Side-chain changes in a nanobody against Oryzihumus multiubiquitin

The target was multiubiquitin from Oryzihumus, in a sequence that may represent a single domain of the protein. Its site combined a helix bearing both acidic and nonpolar side chains with the neighbouring strands and loops. All structures and binding outcomes described here were computed predictions, with no experimental measurements behind them.

Target sequence: MSLETAGGHTRDHPVTVNGHTNTVAAEEISFEELLALAFTPVPASLGWVFTVTYRGGPAGQPEGSLAPGSTVKVRDWMAFHVTKSHSSAG

The starting binder was a nanobody of 125 residues: QVQLVESGGGVVQTGDSLMLSCTVSGHTAPVLSNGWFRQTPRKQREFVAAIRRFVDKTIYGNSVKGRFTVSRDNAKNMVYLRMNSLKPEDTAVYFCAVTNRVTAKKEDPDTYNYWGQGTQVTVSS

Co-folded model of the target and the binder:
């Protein structure tokens, strides 16, 4: 069972990103926001490919991946795995 | 370096509408959320509205909910605040702000890294 914060606002959710604990004060989180949690800075040049996967996700899809521009509902202790790679062939 | 320029302020009558614009430029890190705040002589900065760049989520201050709409045009790096049914108590300097923080409350002015210089809105009786 998840704990819920009284008070009527979006509550904080503890999650992990690449093994590091983060607090997400939102009901859902985007691919782009997860990149910003994983990398400082997020590489902007052409040729970078990013992946985002998760486990411990919402009912009906406890594991999955995010595509650019998509979002997922946040659950306490979701574990996100965020990777980057660069194409040297251009 | 991020630069924000507000425009669209002015003097209007009670019941009028006004649209503010904020141009955001100079990004060296992703801008993840845009906020609008206002300041009157009686208060420090009051939260008005916020919009996330990559999630279809907006948040409004209680005093403006139902009357104001925040929106954005990602291609133009612009954020807008449409203010309907304006009242004298909406008189304030309005500020555009941005943050690259994911994990902080958008209603909190300390969340925001960069601020515009503000535009005056005056609502006459």
């Amino acid at each position: 069972m998840s704990l819920e914060t009284a008070g009527g606002h979006t509550r904080d959710h503890p999650v992990t990103v690449n093994g590091h604990t983060n607090t997400v004060a939102a009901e859902e989180i985007s691919f782009e926001e997860l990149l910003a949690l994983a990398f400082t800075p997020v590489p902007a040049s052409l040729g970078w490919v990013f992946t985002v996967t998760y486990r411990g996700g919402p009912a009906g899809q406890p594991e999955g991946s995010l595509a650019p521009g998509s979002t997922v509902k946040v659950r306490d202790w979701m574990a996100f795995h965020v990777t980057k790679s660069h194409s040297s062939a251009g | 370096q991020v630069q924000l320029v507000e425009s669209g302020g002015g003097v209007v009558q009670t019941g009028d509408s006004l649209m503010l614009s904020c141009t955001v430029s100079g990004h060296t890190a992703p801008v993840l959320s845009n906020g609008w705040f206002r300041q009157t002589p009686r208060k420090q900065r009051e939260f008005v509205a916020a919009i996330r760049r990559f999630v279809d989520k907006t948040i409004y201050g209680n005093s403006v909910k139902g009357r104001f709409t925040v929106s954005r045009d990602n291609a133009k790096n612009m954020v807008y605040l449409r203010m309907n049914s304006l009242k004298p108590e909406d008189t304030a300097v309005y500020f555009c702000a941005v943050t690259n923080r994911v994990t902080a409350k958008k209603e909190d002015p300390d969340t925001y890294n960069y601020w515009g210089q503000g535009t005056q809105v005056t609502v006459s009786s």

Residues are numbered sequentially along each chain, not by an antibody convention. Of the nanobody's three binding loops, CDR2 and CDR3 formed the starting interface. In CDR2, Arg52 made a salt bridge with target Glu33 and a hydrogen bond to the backbone of target Glu28, while Phe54 lay against target Glu32 and Val55 against target Thr71. In CDR3, Val102 rested on Glu33 and Leu37 of the target helix, and Thr103 on target Thr23. Each variant was made from the best design so far, called the template, and compared with it.

Changing lysine 105 to glycine improved predicted binding. Neither residue at this CDR3 position made lasting contact with the target, but the binder settled into a different pose, in which its Pro30 met target Ala36, its Phe54 reached target Glu33 and its Val102 reached target Val24. Glycine permits backbone angles that other residues disfavor, so it may have helped the loop to seat its neighbours. This variant became the template.

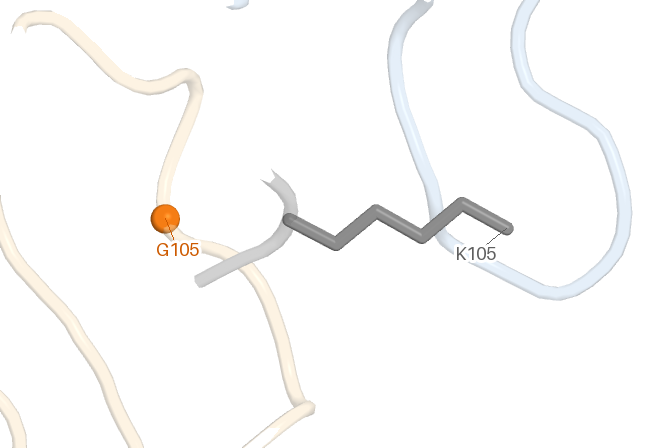
Lysine 105 (gray) to glycine (orange), with the old binder laid onto the new pose; target residues, blue in close-ups, are too distant to appear here. The close-ups each come from a single predicted structure, whose polar contacts are dashed; some don't hold up in repeat predictions, and the text doesn't count them.

With valine 55 changed to arginine and valine 102 to tyrosine, predicted affinity was far lower than the template's. Val55 in CDR2 had only grazed the target, whereas Val102 had nestled among target Val24, Ile29, Glu33 and Leu37 and shared a backbone hydrogen bond with target Ala25. The variant could not be placed reliably on the target. Tyrosine may have been too large for that mostly nonpolar patch, although the arginine could also have contributed. Both changes were discarded.

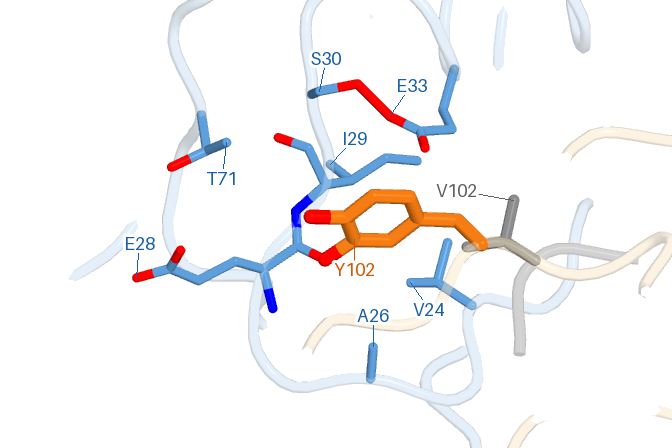
Valine 102 to tyrosine, with target residues including Val24, Ile29 and Glu33.

Against the target, changing arginine 52 to asparagine and glutamate 107 to arginine made for a far worse predicted binder. Glu107 in CDR3 had had no stable partner, but Arg52 had engaged both target Glu33 and the backbone of target Glu28. No dependable pose emerged. Asparagine is short and neutral and cannot form a salt bridge, which makes it the likelier cause. The template was kept.

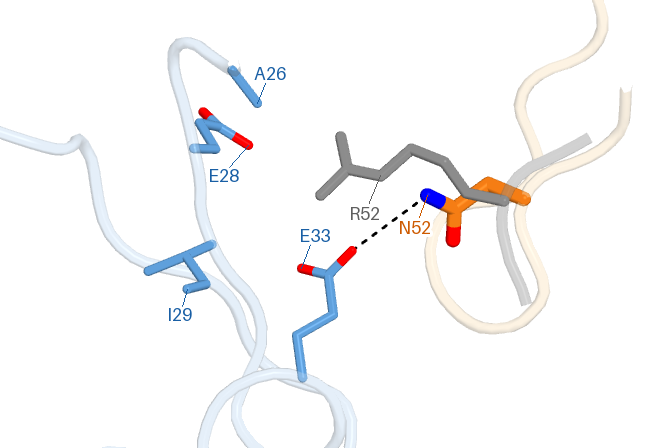
Arginine 52 to asparagine, with target Ala26, Glu28, Ile29 and Glu33.

With alanine 29 and valine 102 both changed to tyrosine, the binder was expected to bind much more weakly. Ala29 in CDR1 had merely brushed target Thr40, while Val102 had occupied the nonpolar patch. The model found no convincing complex, and the variant was set aside. Tyrosine 102 had now fared badly with two different companions, strengthening the suspicion that its ring did not fit.

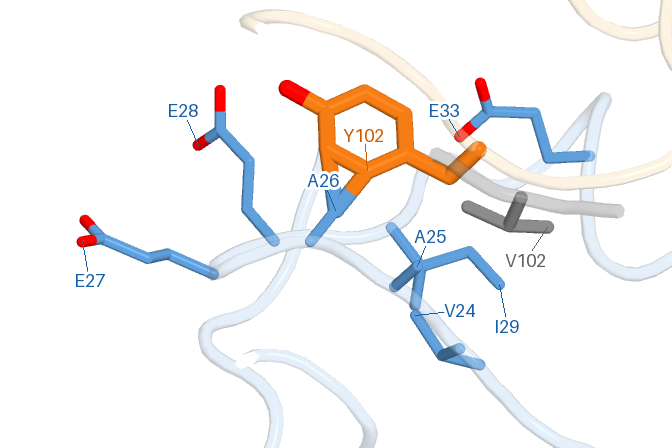
Valine 102 to tyrosine, with target residues including Val24, Ala25, Ile29 and Glu33.

Changing arginine 52 to lysine and valine 102 to isoleucine yielded a far looser binder in the prediction. Both changes were conservative, yet they left no trustworthy pose. Lysine keeps the charge but lacks the flat, branched head with which arginine can hold a carboxylate and a backbone carbonyl together. Isoleucine adds a carbon where valine had already met target Val24, Ile29 and Leu37. Either difference could have mattered, and neither change was retained.

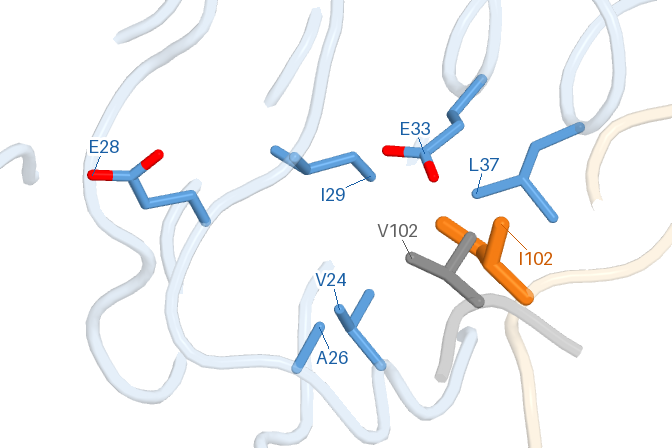
Valine 102 to isoleucine, with target residues including Val24, Ile29 and Leu37.

When phenylalanine 54 was changed to tyrosine and valine 102 to glycine, predicted binding deteriorated sharply. The binder's Phe54 had lain across target Glu32 and Glu33, and tyrosine added a hydroxyl to that ring. Glycine removed the whole side chain that had covered the nonpolar patch. Lost packing was a plausible cause, but the pose was too uncertain to show it. The template stood.

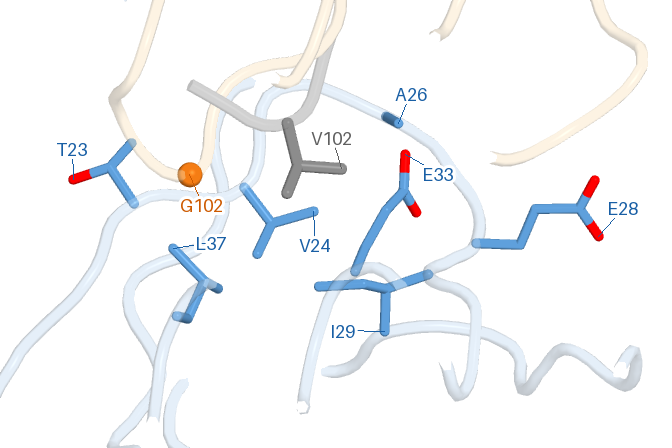
Valine 102 to glycine, with target residues including Val24, Ile29, Glu33 and Leu37.

The variant changing leucine 32 to phenylalanine and glutamate 107 to aspartate had higher predicted affinity than the template. In CDR1, Leu32 had scarcely reached target Glu33, Ala36 and Leu37, whereas Phe32 packed against them. Asp107 made only a glancing contact with target Gly7, where glutamate had had no steady partner. Elsewhere, the binder's Arg101 gained a salt bridge with target Asp12 and its Thr103 a hydrogen bond to the backbone of target Ala25, while its Pro30 left target Ala36. The larger ring probably covered the helix better, though its effect was not separated from the aspartate's. Both changes entered the template.

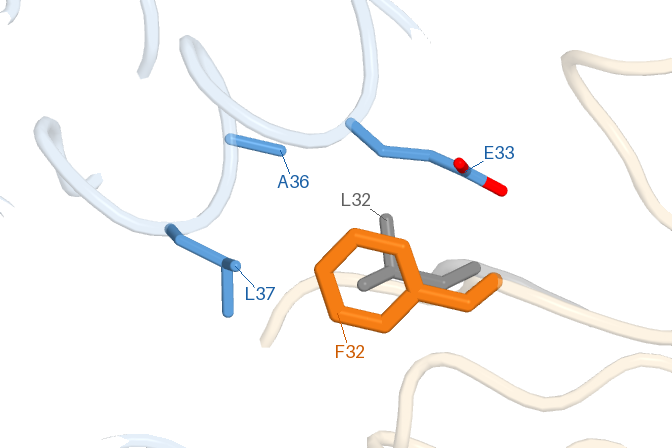
Leucine 32 to phenylalanine, with target Glu33, Ala36 and Leu37.

Changing alanine 104 to phenylalanine and lysine 106 to methionine, both in CDR3, made for a much worse binder in the model. Ala104 had shared a backbone hydrogen bond with target Ala25 and rested on target Ala26, but Phe104 instead lay against target Asp12 and Ala25. Met106 lost the lysine's faint contacts with target Thr10, Asp12 and Ala25. The binder moved, separating its Arg101 from target Asp12 and its Val102 from target Val24. Adding bulk and removing a positive charge near an aspartate may have displaced the loop. The variant was discarded.

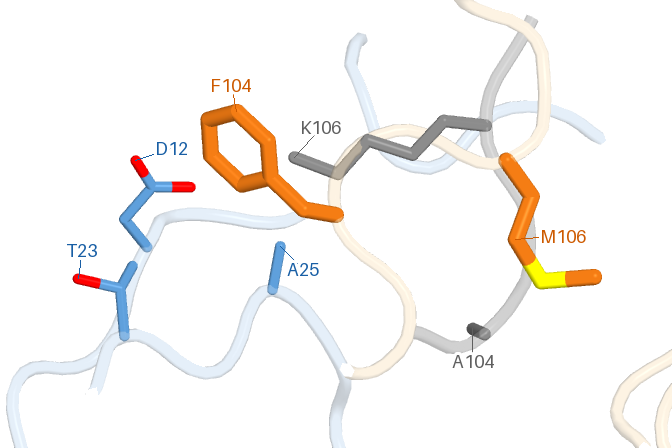
Alanine 104 to phenylalanine and lysine 106 to methionine, with the old binder laid onto the new pose beside target Asp12, Thr23 and Ala25.

With threonine 99 changed to isoleucine, the binder was expected to bind about as well as before. Neither side chain at this CDR3 position touched the target consistently. Nearby, the binder's Thr103 gained packing against target Ala25 while its Ala104 lost packing against target Ala26, small adjustments that may have cancelled out. The template kept threonine.

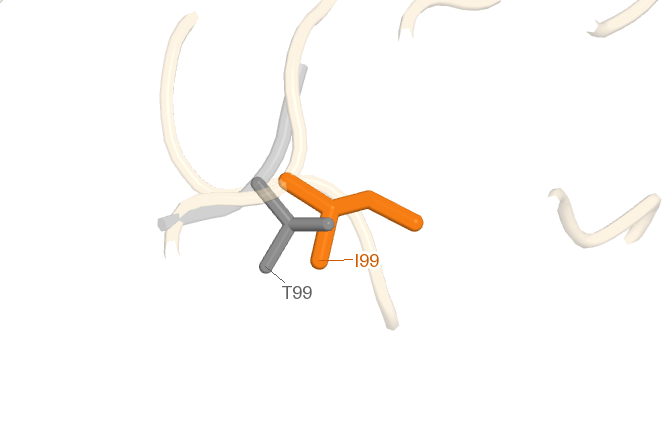
Threonine 99 to isoleucine, with no target residue near enough to be drawn.

Applied to the template, the changes of arginine 52 to leucine and phenylalanine 54 to aspartate yielded a far looser predicted binder. No reliable complex was obtained. Leucine could not reproduce arginine's polar bonds, and aspartate put a negative charge where a ring had covered target Glu32 and Glu33. Together they probably turned attraction to this acidic surface into repulsion, and neither was carried forward.

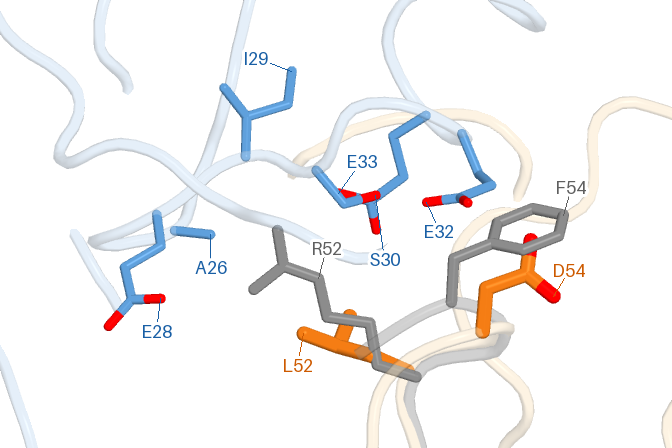
Arginine 52 to leucine and phenylalanine 54 to aspartate, laid onto the earlier pose beside target residues including Glu28, Glu32 and Glu33.

Changing arginine 52 to asparagine and valine 102 to glutamate caused a steep decline in computed binding. Again the binder had no well-defined position. It had lost the charge that paired with target Glu33 and acquired a carboxylate where valine had touched that same glutamate and its nonpolar neighbours. Both changes were plausibly unfavorable, and the template remained as it was.

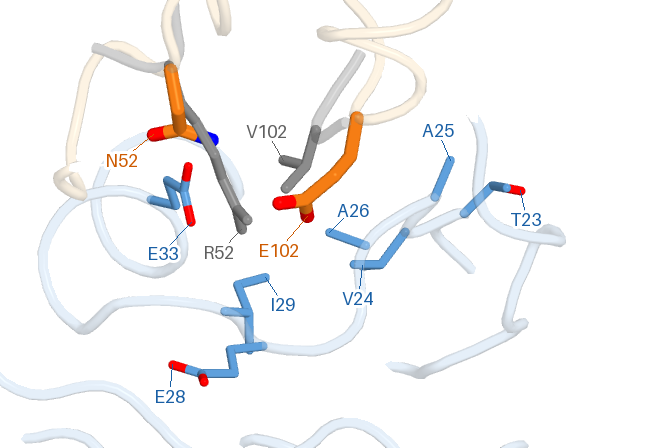
Arginine 52 to asparagine and valine 102 to glutamate, laid onto the earlier pose beside target residues including Val24, Glu28, Ile29 and Glu33.

For threonine 103 to serine, predicted affinity was similar to the template's. Thr103 had made a hydrogen bond to the backbone of target Ala25, whereas Ser103 only skimmed target Ala25 and Ala26. That bond therefore appeared to contribute little in this setting. With no advantage to serine, threonine stayed.

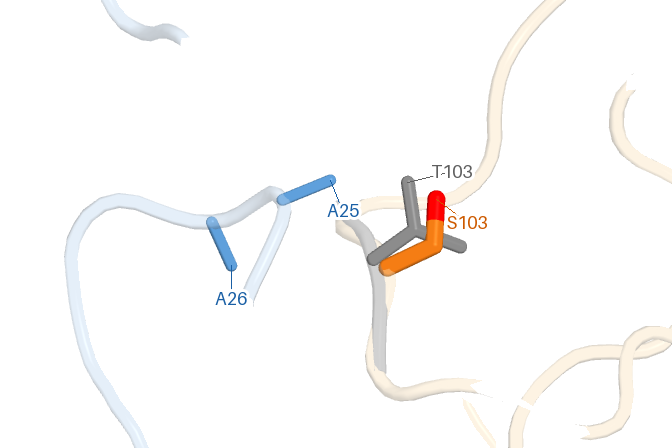
Threonine 103 to serine, with target Ala25 and Ala26.

Against the target, changing arginine 52 to isoleucine and aspartate 107 to methionine made for a far poorer predicted binder. The variant could not be positioned with confidence and was dropped. Asp107 had only brushed target Gly7, so the more probable cause was isoleucine's inability to replace the arginine's bonds to target Glu28 and Glu33.

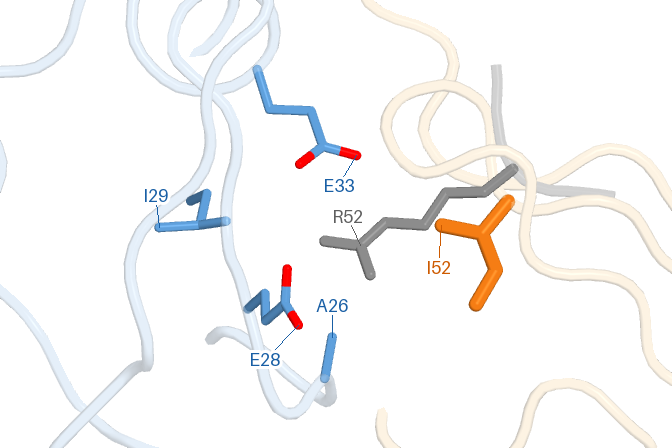
Arginine 52 to isoleucine, laid onto the earlier pose beside target Ala26, Glu28, Ile29 and Glu33.

With arginine 52 changed to histidine, the binder was expected to bind far worse. His52 made no lasting target contact, so both the salt bridge and the backbone hydrogen bond disappeared. In the altered pose, the binder's Pro30 and Phe54 met target Ala36, and Phe54 left target Glu33. This lone change showed that replacing Arg52 could by itself cause a large loss, presumably because histidine is shorter and mostly uncharged. Arginine was retained.

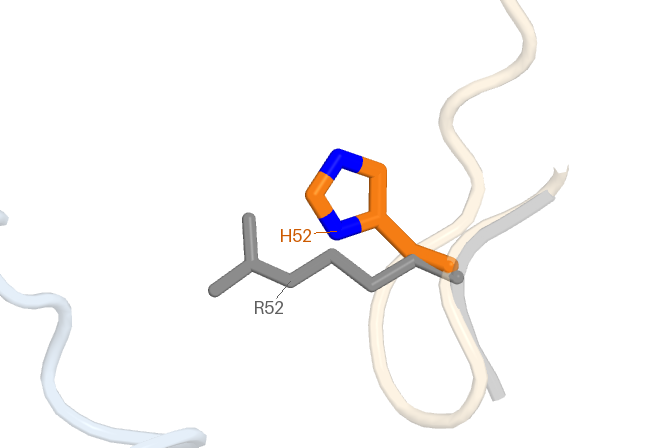
Arginine 52 to histidine, with the old binder laid onto the new pose and no target residue near enough to be drawn.

Changing alanine 104 to serine and threonine 111 to valine yielded a tighter predicted binder. In place of alanine's backbone bond to target Ala25 and packing against target Ala26, Ser104 lay against target Glu4 and formed a hydrogen bond with it. Position 111, also in CDR3, had no steady contact before or after. The pose moved, with the binder's Thr103 settling onto target Ala25 and its Val102 leaving target Glu33. A small hydroxyl-bearing side chain suits a glutamate partner and may explain the gain, although an indirect effect of Val111 could not be excluded. Both changes joined the template.

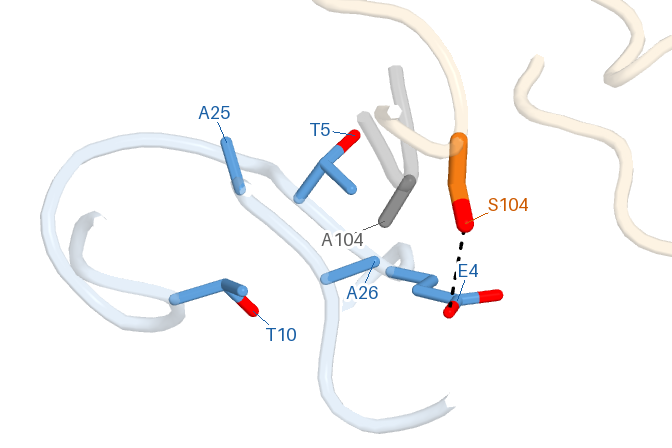
Alanine 104 to serine, with target residues including Glu4, Ala25 and Ala26.

When arginine 101 was changed to threonine and threonine 103 to asparagine, predicted binding held roughly steady. The salt bridge from Arg101 in CDR3 to target Asp12 gave way to a light touch of Thr101 on target Thr23. Asn103 still packed against target Ala25 but lacked the hydrogen bond to its backbone, and the binder's Val102 regained target Glu33. The salt bridge thus seemed dispensable, at least in this combination. The template was unchanged.

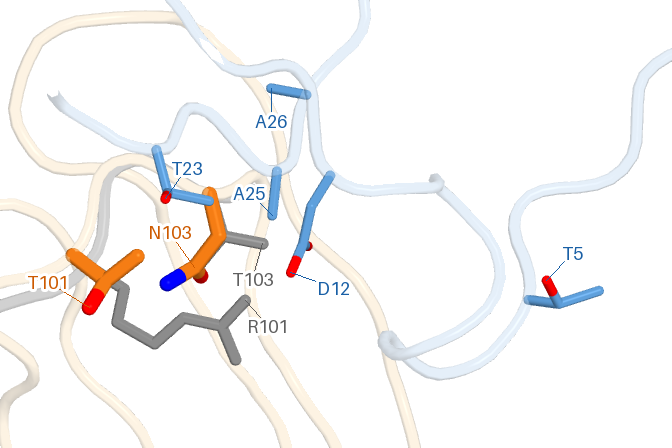
Arginine 101 to threonine and threonine 103 to asparagine, with target residues including Asp12, Thr23 and Ala25.

For threonine 103 to asparagine alone, predicted affinity was lower than the template's. Asn103 again kept the packing against target Ala25 without the hydrogen bond, and the binder's Val102 again regained target Glu33. This time its Ser104 also lost the hydrogen bond to target Glu4, instead pairing with the backbone of target Ala25 and resting on target Ala26. Since serine 103 had earlier given up threonine's bond without penalty, the rearrangement at 104 may have been the real cost. Threonine 101 apparently offset the asparagine in the preceding variant, though the contacts did not explain how. The change was not kept.

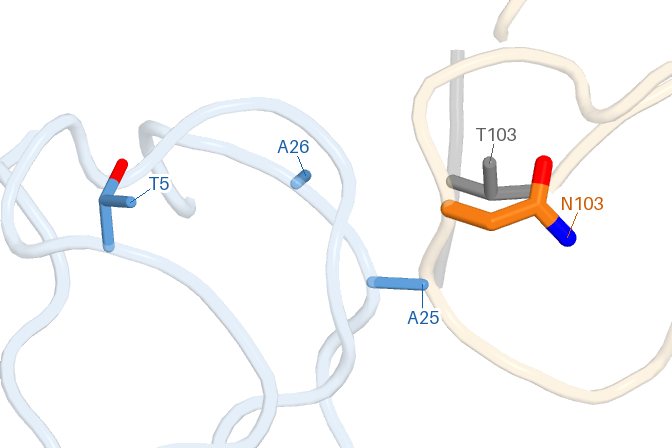
Threonine 103 to asparagine, with target Thr5, Ala25 and Ala26.

The best design overall was therefore the template carrying leucine 32 to phenylalanine, alanine 104 to serine, lysine 105 to glycine, glutamate 107 to aspartate and threonine 111 to valine. It was predicted to bind far better than the starting nanobody, and its interface was modelled with moderate confidence.

Final sequence: QVQLVESGGGVVQTGDSLMLSCTVSGHTAPVFSNGWFRQTPRKQREFVAAIRRFVDKTIYGNSVKGRFTVSRDNAKNMVYLRMNSLKPEDTAVYFCAVTNRVTSGKDDPDVYNYWGQGTQVTVSS

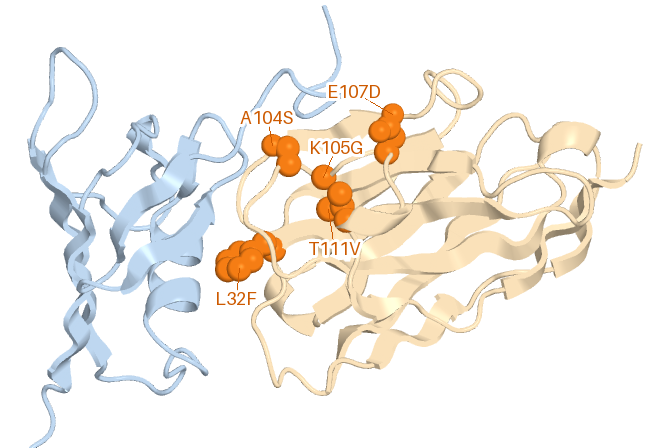
The whole final complex, with the target pale blue, the binder pale orange and side chains that differ from the start as orange spheres.

For this target, the predictions favored a binder that met the acidic residues with positive charge and covered the adjacent nonpolar surface closely. The clearest requirement was arginine at binder position 52, linking target Glu33 to the backbone of target Glu28, since every variant lacking it fared far worse. Lys57 of the binder added a salt bridge with target Glu28 in the final model but was never varied. A compact valine at 102 suited target Val24, Ile29 and Leu37, and phenylalanine at 54 suited target Glu32 and Glu33, although neither position was changed alone.

The predicted gains came with glycine at binder position 105 and, each alongside a second change, phenylalanine at 32 over the helix and serine at 104 beside target Glu4. Positions 99 and 101 appeared more forgiving, and 103 accepted threonine or serine more readily than asparagine. The predictions argued against replacing Arg52 and, less certainly because the changes were paired, against altering the size or polarity of Val102, adding bulk at 104, or facing the helix glutamates with acidic side chains.